Antibody Fv variants against a DUF424 domain-containing protein

The starting design is an antibody Fv modelled against a DUF424 domain-containing protein from Euryarchaeota, or possibly one domain of it. Every structure is a prediction, and every effect comes from a computed assessment of the interface rather than a measurement.

Target: MYLKIHNIPGQGSILAACDAELMGKTLTSPLCDVEIDPSFYGDTRATEEELLAALADVCSANLMGKRVCDIAIKAGLLEIESCLLIEGVPHAQIYGV

Starting design: VH: EVQLVQSGAEVKKPGSSVKVSCKASGGNFRSLAISWVRQAPGQGLEWMGAIFLPWDTIDYAQKFQGRVTITADESTSTAYMELSSLRSEDTAVYYCARGPVSSGGLDYWGQGTLVTVSS VL: NFMLTQPHSVSESPGKTVTISCTRSSGSITYTGVQWYQQRPGSAPTTVIYENNKRPSGVPDRFSGSIDSSSNSASLTISGLKTEDEADYYCQSSDDIIYVVIFGGGTKLTVL

Computed backbone of the complex, before any changes:
Amino acid sequence: MYLKIHNIPGQGSILAACDAELMGKTLTSPLCDVEIDPSFYGDTRATEEELLAALADVCSANLMGKRVCDIAIKAGLLEIESCLLIEGVPHAQIYGV
Amino acid sequence: EVQLVQSGAEVKKPGSSVKVSCKASGGNFRSLAISWVRQAPGQGLEWMGAIFLPWDTIDYAQKFQGRVTITADESTSTAYMELSSLRSEDTAVYYCARGPVSSGGLDYWGQGTLVTVSS
Amino acid sequence: NFMLTQPHSVSESPGKTVTISCTRSSGSITYTGVQWYQQRPGSAPTTVIYENNKRPSGVPDRFSGSIDSSSNSASLTISGLKTEDEADYYCQSSDDIIYVVIFGGGTKLTVL
Repeated sequence: MYLKIHNIPGQGSILAACDAELMGKTLTSPLCDVEIDPSFYGDTRATEEELLAALADVCSANLMGKRVCDIAIKAGLLEIESCLLIEGVPHAQIYGV
Repeated sequence: EVQLVQSGAEVKKPGSSVKVSCKASGGNFRSLAISWVRQAPGQGLEWMGAIFLPWDTIDYAQKFQGRVTITADESTSTAYMELSSLRSEDTAVYYCARGPVSSGGLDYWGQGTLVTVSS
Repeated sequence: NFMLTQPHSVSESPGKTVTISCTRSSGSITYTGVQWYQQRPGSAPTTVIYENNKRPSGVPDRFSGSIDSSSNSASLTISGLKTEDEADYYCQSSDDIIYVVIFGGGTKLTVL
């Protein structure tokens, strides 16, 4: 997977994480196209343990893909039903982590 | 107790299709990935594809893309694998196996289903 | 895609220790977990190690797994060998760039 922490002045920290197989793809939704971009999701590979540590440290999280979403679900931070499917790919935003 | 119980052995002619079932019991079916793995006589293990049950998404091994169809029925806790256009080289034991969606690992295996393709 | 290479066979005496190697051809072995499966003749595989070094319930602690990032390999170590350990052993990993489950070629363990 890839992960990046965004420290936004006045807004706290935001974790962006995605499954590695999604990097560079564009997913189409009814509202817009979603580009899986390294500037947002990062360009450094990360482990499940690193994702869990990052989830504990941030104000919110943006998760893209079945691997990263399943990790959050198993940690009790996300429910299956809260995921939005975009071309069959689960996506979730977690606020107040 | 976790169990995966597969349908019985089948004998098929070349060019036909086979559909193997895998009934899961014990645990939460909806939380699983179910993989299909085959083993030809005297050979190693070969992954065919998986269904990711939380979202009903499916990944197929490239070798089987277009010939394999993986489905599931949550109401019966049963996964299915259908292999079409059978050839003699498709003679194998077909296993279902389950695991966590996130790890790609397999923690419990079915007993296997022998499929024999002969003319 | 990558390959996982295992020795074709290994043998050792009862009570001794054996190590089975599993080398990944491309991409880092550290990014996805490595699983180890035991298959006795005529039986389905069973999991003996998952997530590199974890044992499922019921697997004896004489089974251990490890990763070596410098050689890009995993190892299954079985100490205190018993005749019942005679089986085929497969390593497995997944490619998180392209979702695919990859098995090693298998290693036949003989306990002499």

Numbering runs sequentially along each chain. Binder residues are marked heavy or light, and all others belong to the target.

In CDR-H2, heavy W55 lies against K66, C69, I73, C83, L85 and P90, while heavy F52 and heavy D59 also meet K66. CDR-H3 rests on the helix running from K66 to K74. Light Y31, light D96 and light Y99 between them reach E21, R45 and R67. This design is the current lead at the outset.

1. What does heavy L106Y with light D96N do? It is expected to reduce affinity sharply. Heavy L106 has no lasting target contact, but light D96 forms a salt bridge with R45 and a backbone hydrogen bond with E21. Losing that charge may be the cost, though the mutations are not separated and the variant cannot be placed reliably.

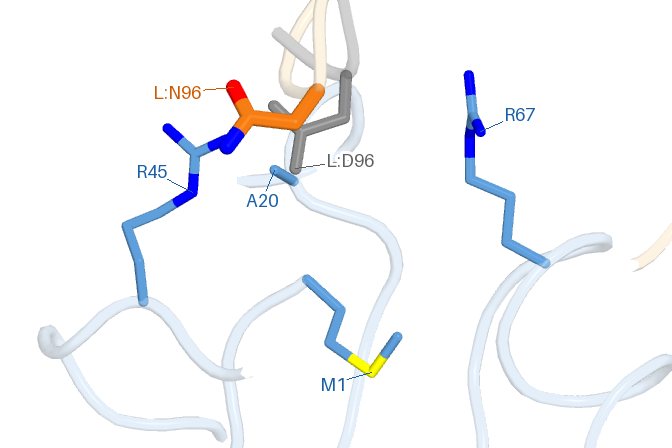
Light D96N, overlaid on the lead's pose, with the old side chain gray, the new one orange, and target M1, A20, R45 and R67 blue. These views use one predicted model apiece and draw its polar contacts as dashes; the text goes by what most predictions agree on, which may be fewer bonds.

2. How does heavy W55F with light Y99E fare? It comes out far behind in the prediction, with no dependable pose. The smaller ring offers less surface to the largely hydrophobic patch around L85 and P90, and glutamate removes the aromatic ring resting on R67. Either could contribute.

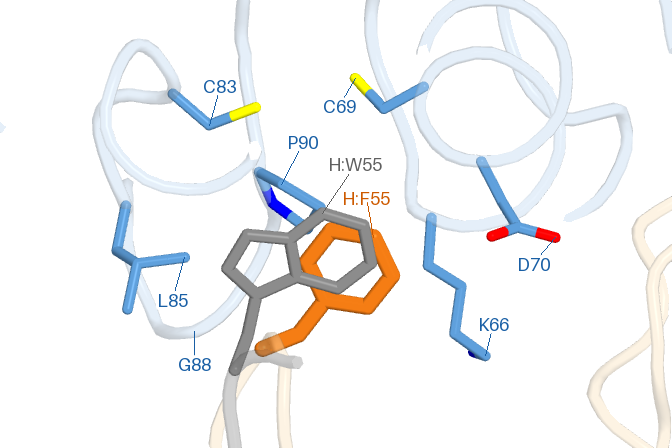
Heavy W55F, overlaid on the lead's pose, among K66, C69, C83, L85 and P90.

3. What about heavy T57S alone? It is predicted to destabilize the complex. This CDR-H2 threonine leans on loop residue G88, and serine lacks its methyl group. That packing may matter here, but the new contacts are uncertain.

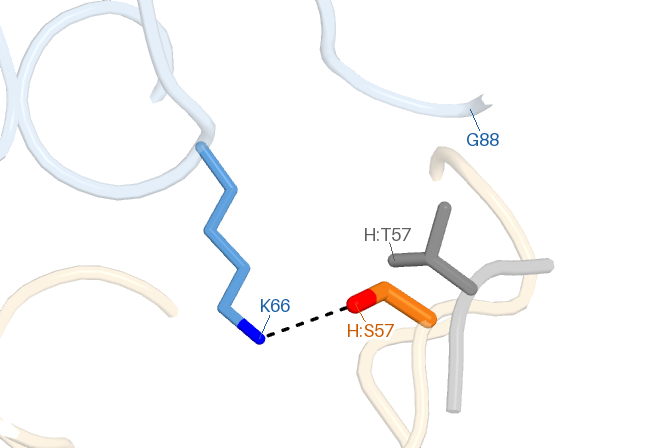
Heavy T57S beside K66 and G88.

4. What follows from heavy S102N? The modelled interface deteriorates. The CDR-H3 serine hydrogen-bonds with R67, D70 and K74 and sits against I71. A longer amide probably suits this network less well, although no clear pose emerges to show how.

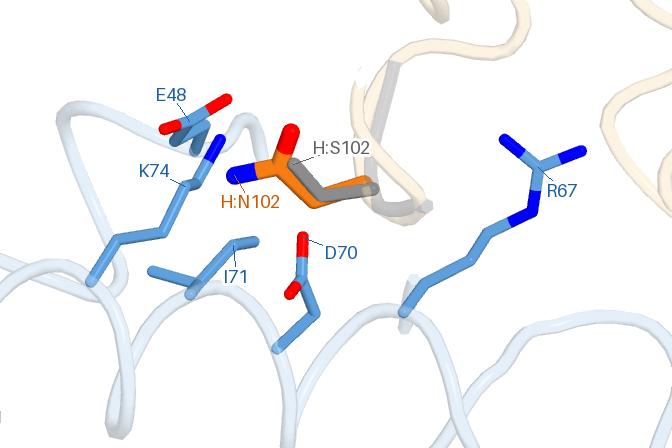
Heavy S102N, overlaid on the lead's pose, near R67, D70, I71 and K74.

5. What happens with heavy T57S/P100I? The modelled interface improves, and this variant becomes the current lead. Heavy P100 only grazes D70 and K74, whereas isoleucine settles against K74, which also gains a salt bridge from light E51. Heavy S57 lets go of G88, heavy R30 loses its salt bridge to E81, and heavy W55 leaves C69 and I73. Since heavy T57S alone falls behind, the isoleucine is the likely source of the gain.

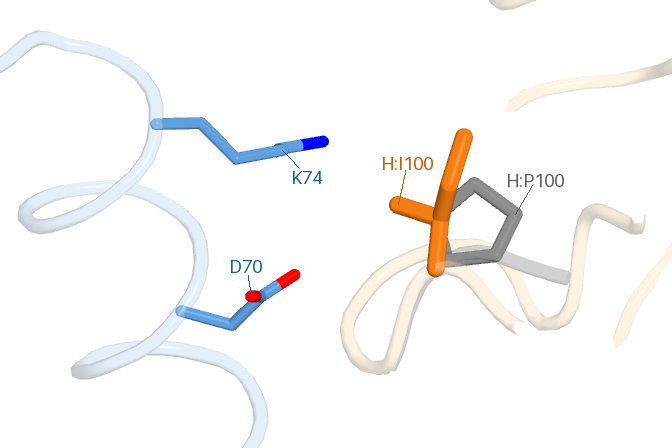
Heavy P100I beside D70 and K74.

6. How does heavy I100Q/V101N compare with this lead? It is predicted to destabilize the complex severely, leaving the pose unresolved. Heavy I100 lies along K74, and heavy V101 along K66 and D70. Even charged side chains have nonpolar stems, which aliphatic residues may cover better than amides do.

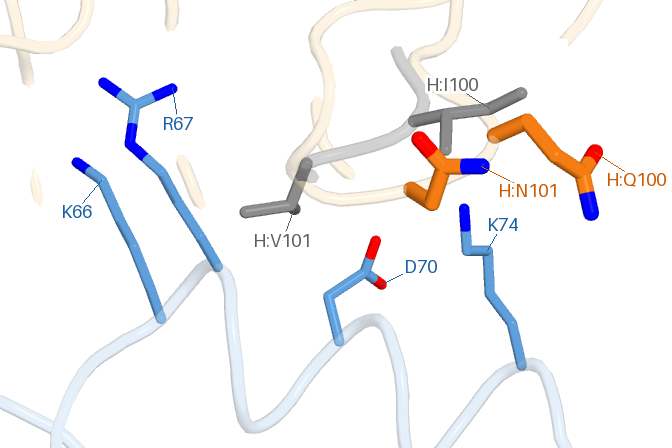
Heavy I100Q/V101N, overlaid on the lead's pose, with K66, R67, D70 and K74.

7. What does heavy W55F do by itself? It is expected to reduce affinity greatly. In the current lead, tryptophan spans K66, L85 and P90, while the variant finds no reliable placement. Aromatic character alone seems insufficient, and the breadth of the indole ring probably matters.

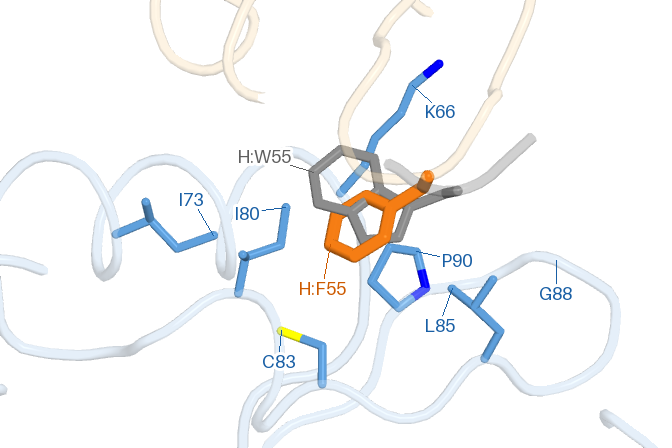
Heavy W55F among K66, I73, I80, L85 and P90.

8. Where does heavy S102Y with light E51D stand? It falls far behind in the prediction. Heavy S102 hydrogen-bonds to D70 and K74, and light E51 in CDR-L2 pairs with that same lysine. Replacing the small hydroxyl residue while shortening the acid could disturb both links, but the new arrangement is unclear.

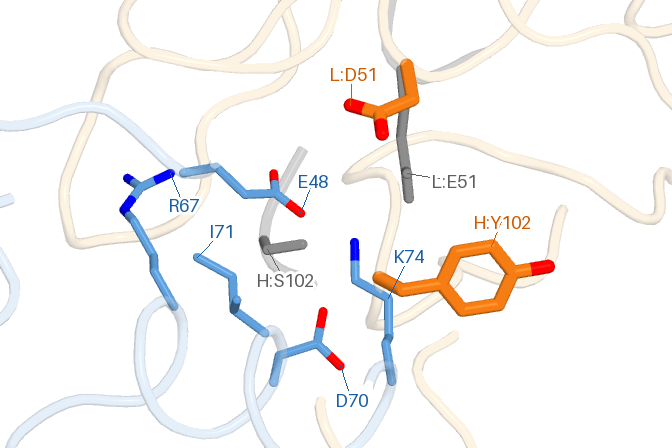
Heavy S102Y and light E51D, overlaid on the lead's pose, near E48, D70 and K74.

9. What is the effect of light T30Q/D95Q? The pair is expected to reduce affinity. Light T30 merely brushes T47, and light D95 has a backbone hydrogen bond with R67. Removing an acid near that arginine may hurt, though without a trustworthy pose the cause stays open.

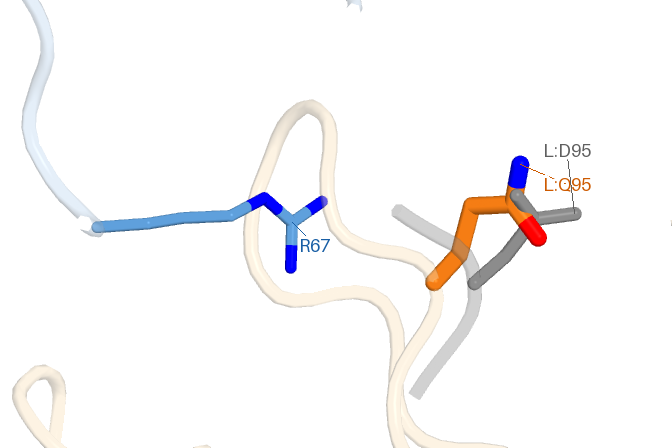
Light D95Q, overlaid on the lead's pose, beside R67.

10. And heavy D59N with light T30G? The modelled interface deteriorates badly, and the binder's position becomes uncertain. Neutral asparagine cannot keep the salt bridge from heavy D59 to K66. That looks costlier than losing the faint touch of light T30 on T47, although glycine could also loosen CDR-L1.

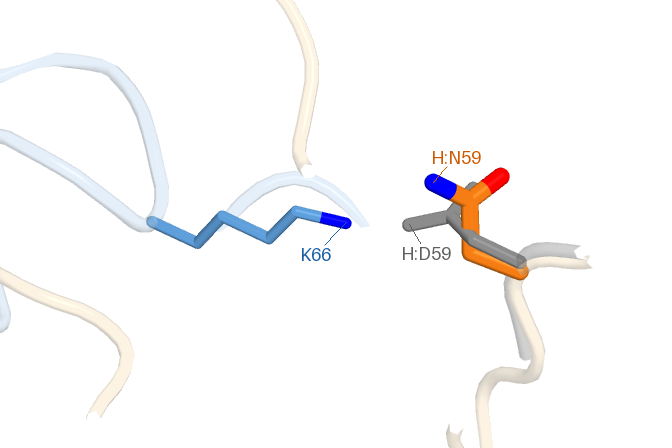
Heavy D59N, overlaid on the lead's pose, beside K66.

11. What comes of light T30G/V100Q? It comes out behind in the prediction. Light G30 no longer reaches T47, neither residue at light position 100 holds a target contact, and heavy S102 gains a backbone hydrogen bond with R67. These contacts do not readily explain the decline.

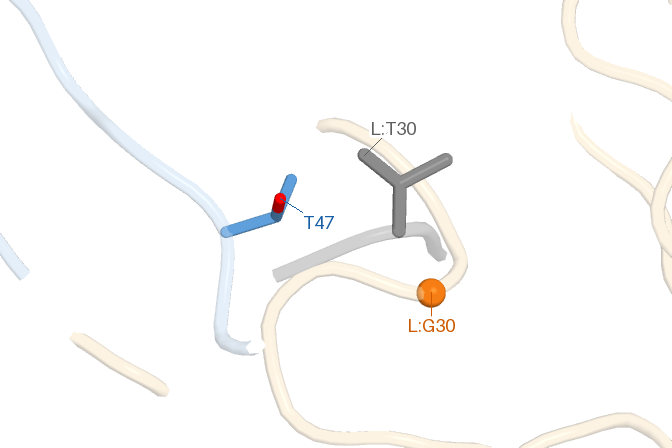
Light T30G beside T47.

12. How does light T30I perform? It is predicted to stabilize the complex and joins the current lead. Isoleucine packs against T47, which threonine only skims, and neighbouring light Y31 gains contact with A46 and T47. The larger nonpolar side chain appears to seat CDR-L1 more fully on this target loop.

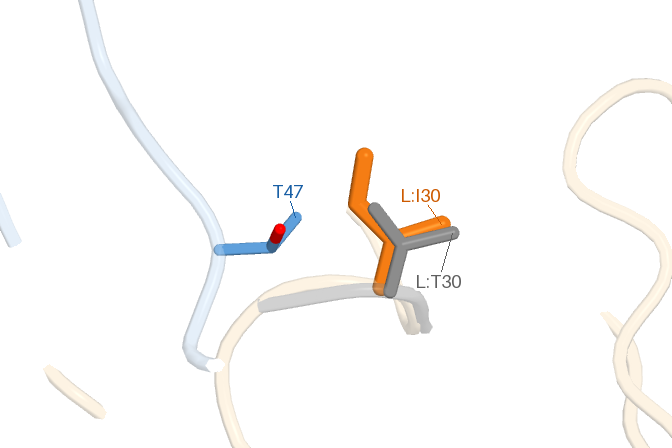
Light T30I beside T47.

13. What does heavy P54V with light D96E bring? It is predicted to destabilize the complex strongly, and no firm pose results. Heavy P54 rests on I80, and light D96 pairs with R45. Valine gives up proline's backbone constraint, while glutamate keeps the charge but extends its reach, so either may upset the local geometry.

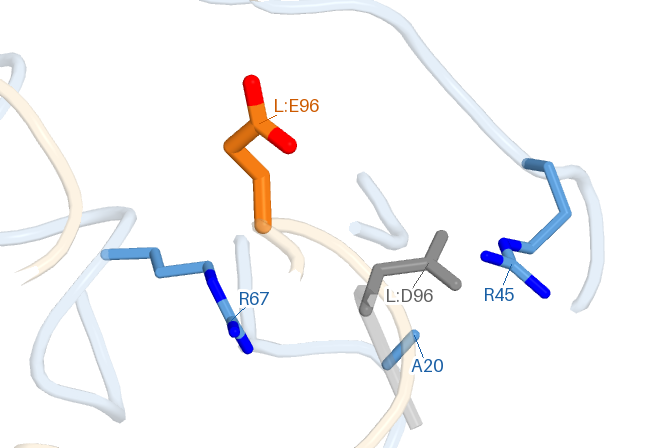
Light D96E near A20, R45 and R67.

14. What about heavy S31K with light S94L? It is expected to enhance affinity greatly, and both mutations pass into the current lead. Heavy S31 in CDR-H1 hardly reaches I80, but lysine lies across it and forms a salt bridge with E81. Light L94 trades serine's hydrogen bond with R67 for packing. That arginine also gains packing and a salt bridge from light D96, and its backbone hydrogen bond with light D95 gives way to one with light Y31. Both sites plausibly help, but their shares are unknown.

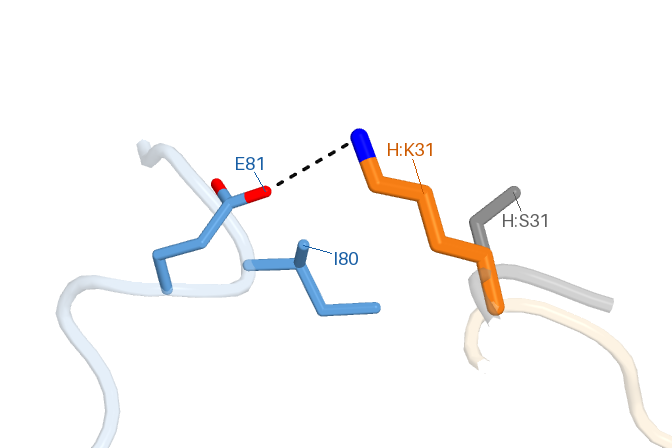
Heavy S31K beside I80 and E81.

15. How does heavy S102Y with light Y99E turn out? The modelled interface deteriorates. Heavy Y102 spreads over E48, R67, D70, I71 and K74 but loses serine's side-chain hydrogen bonds to D70 and K74. Light E99 exchanges packing on K66 and R67 for a K66 salt bridge and contact with E21, a like charge. Light Y31 also loses its hydrogen bond with R67. The new contacts apparently fail to repay those lost.

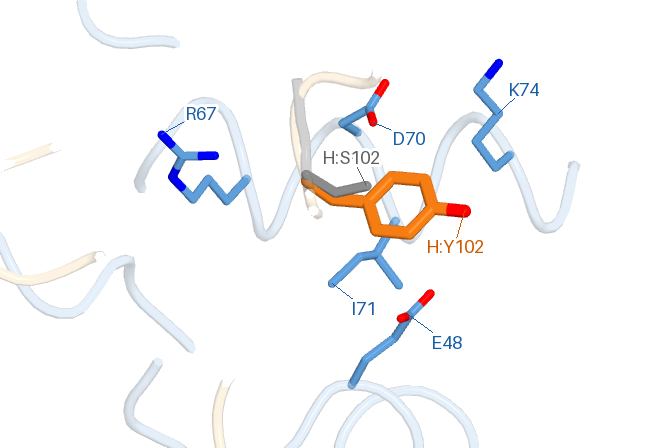
Heavy S102Y among E48, R67, D70, I71 and K74.

The best design overall is variant 14, carrying heavy S31K/T57S/P100I and light T30I/S94L. It comes out far ahead of the start in the prediction, with a confidently modelled interface.

Final design: VH: EVQLVQSGAEVKKPGSSVKVSCKASGGNFRKLAISWVRQAPGQGLEWMGAIFLPWDSIDYAQKFQGRVTITADESTSTAYMELSSLRSEDTAVYYCARGIVSSGGLDYWGQGTLVTVSS VL: NFMLTQPHSVSESPGKTVTISCTRSSGSIIYTGVQWYQQRPGSAPTTVIYENNKRPSGVPDRFSGSIDSSSNSASLTISGLKTEDEADYYCQSLDDIIYVVIFGGGTKLTVL

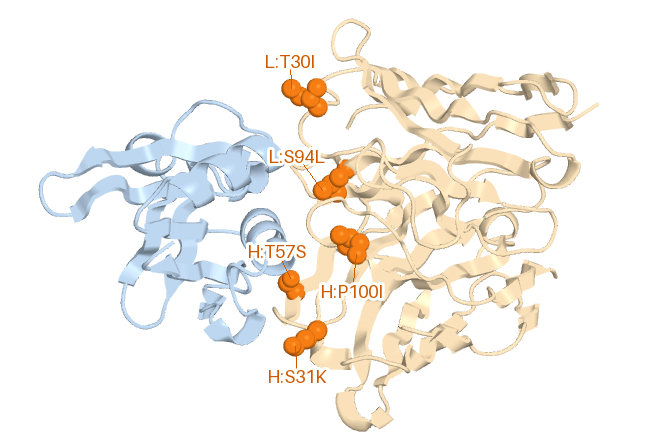
The whole final complex, with the target pale blue, the binder pale orange and the side chains that differ from the start as orange spheres.

What does this target want from a binder? The predictions favor a broad tryptophan at heavy 55 against K66, L85 and P90, and a small hydrogen-bonding serine at heavy 102 against D70 and K74. They also favor matched charges: heavy D59 with K66, light E51 with K74, light D96 with R45 and R67, and heavy K31 with E81. Nonpolar packing completes the fit, with light I30 on T47, light L94 on R67, heavy V101 on K66 and D70, and heavy P54 on I80, supported by the rings of heavy F52, light Y31 and light Y99. Isoleucine is also favored at heavy 100, although its K74 contact is not evident in the final model.

The clearest things to avoid are shrinking heavy W55 to phenylalanine and replacing heavy S102 with a larger residue. On the weaker evidence of paired mutations, the predictions also disfavor neutralizing or resizing the interface acids and putting polar residues at the packing positions.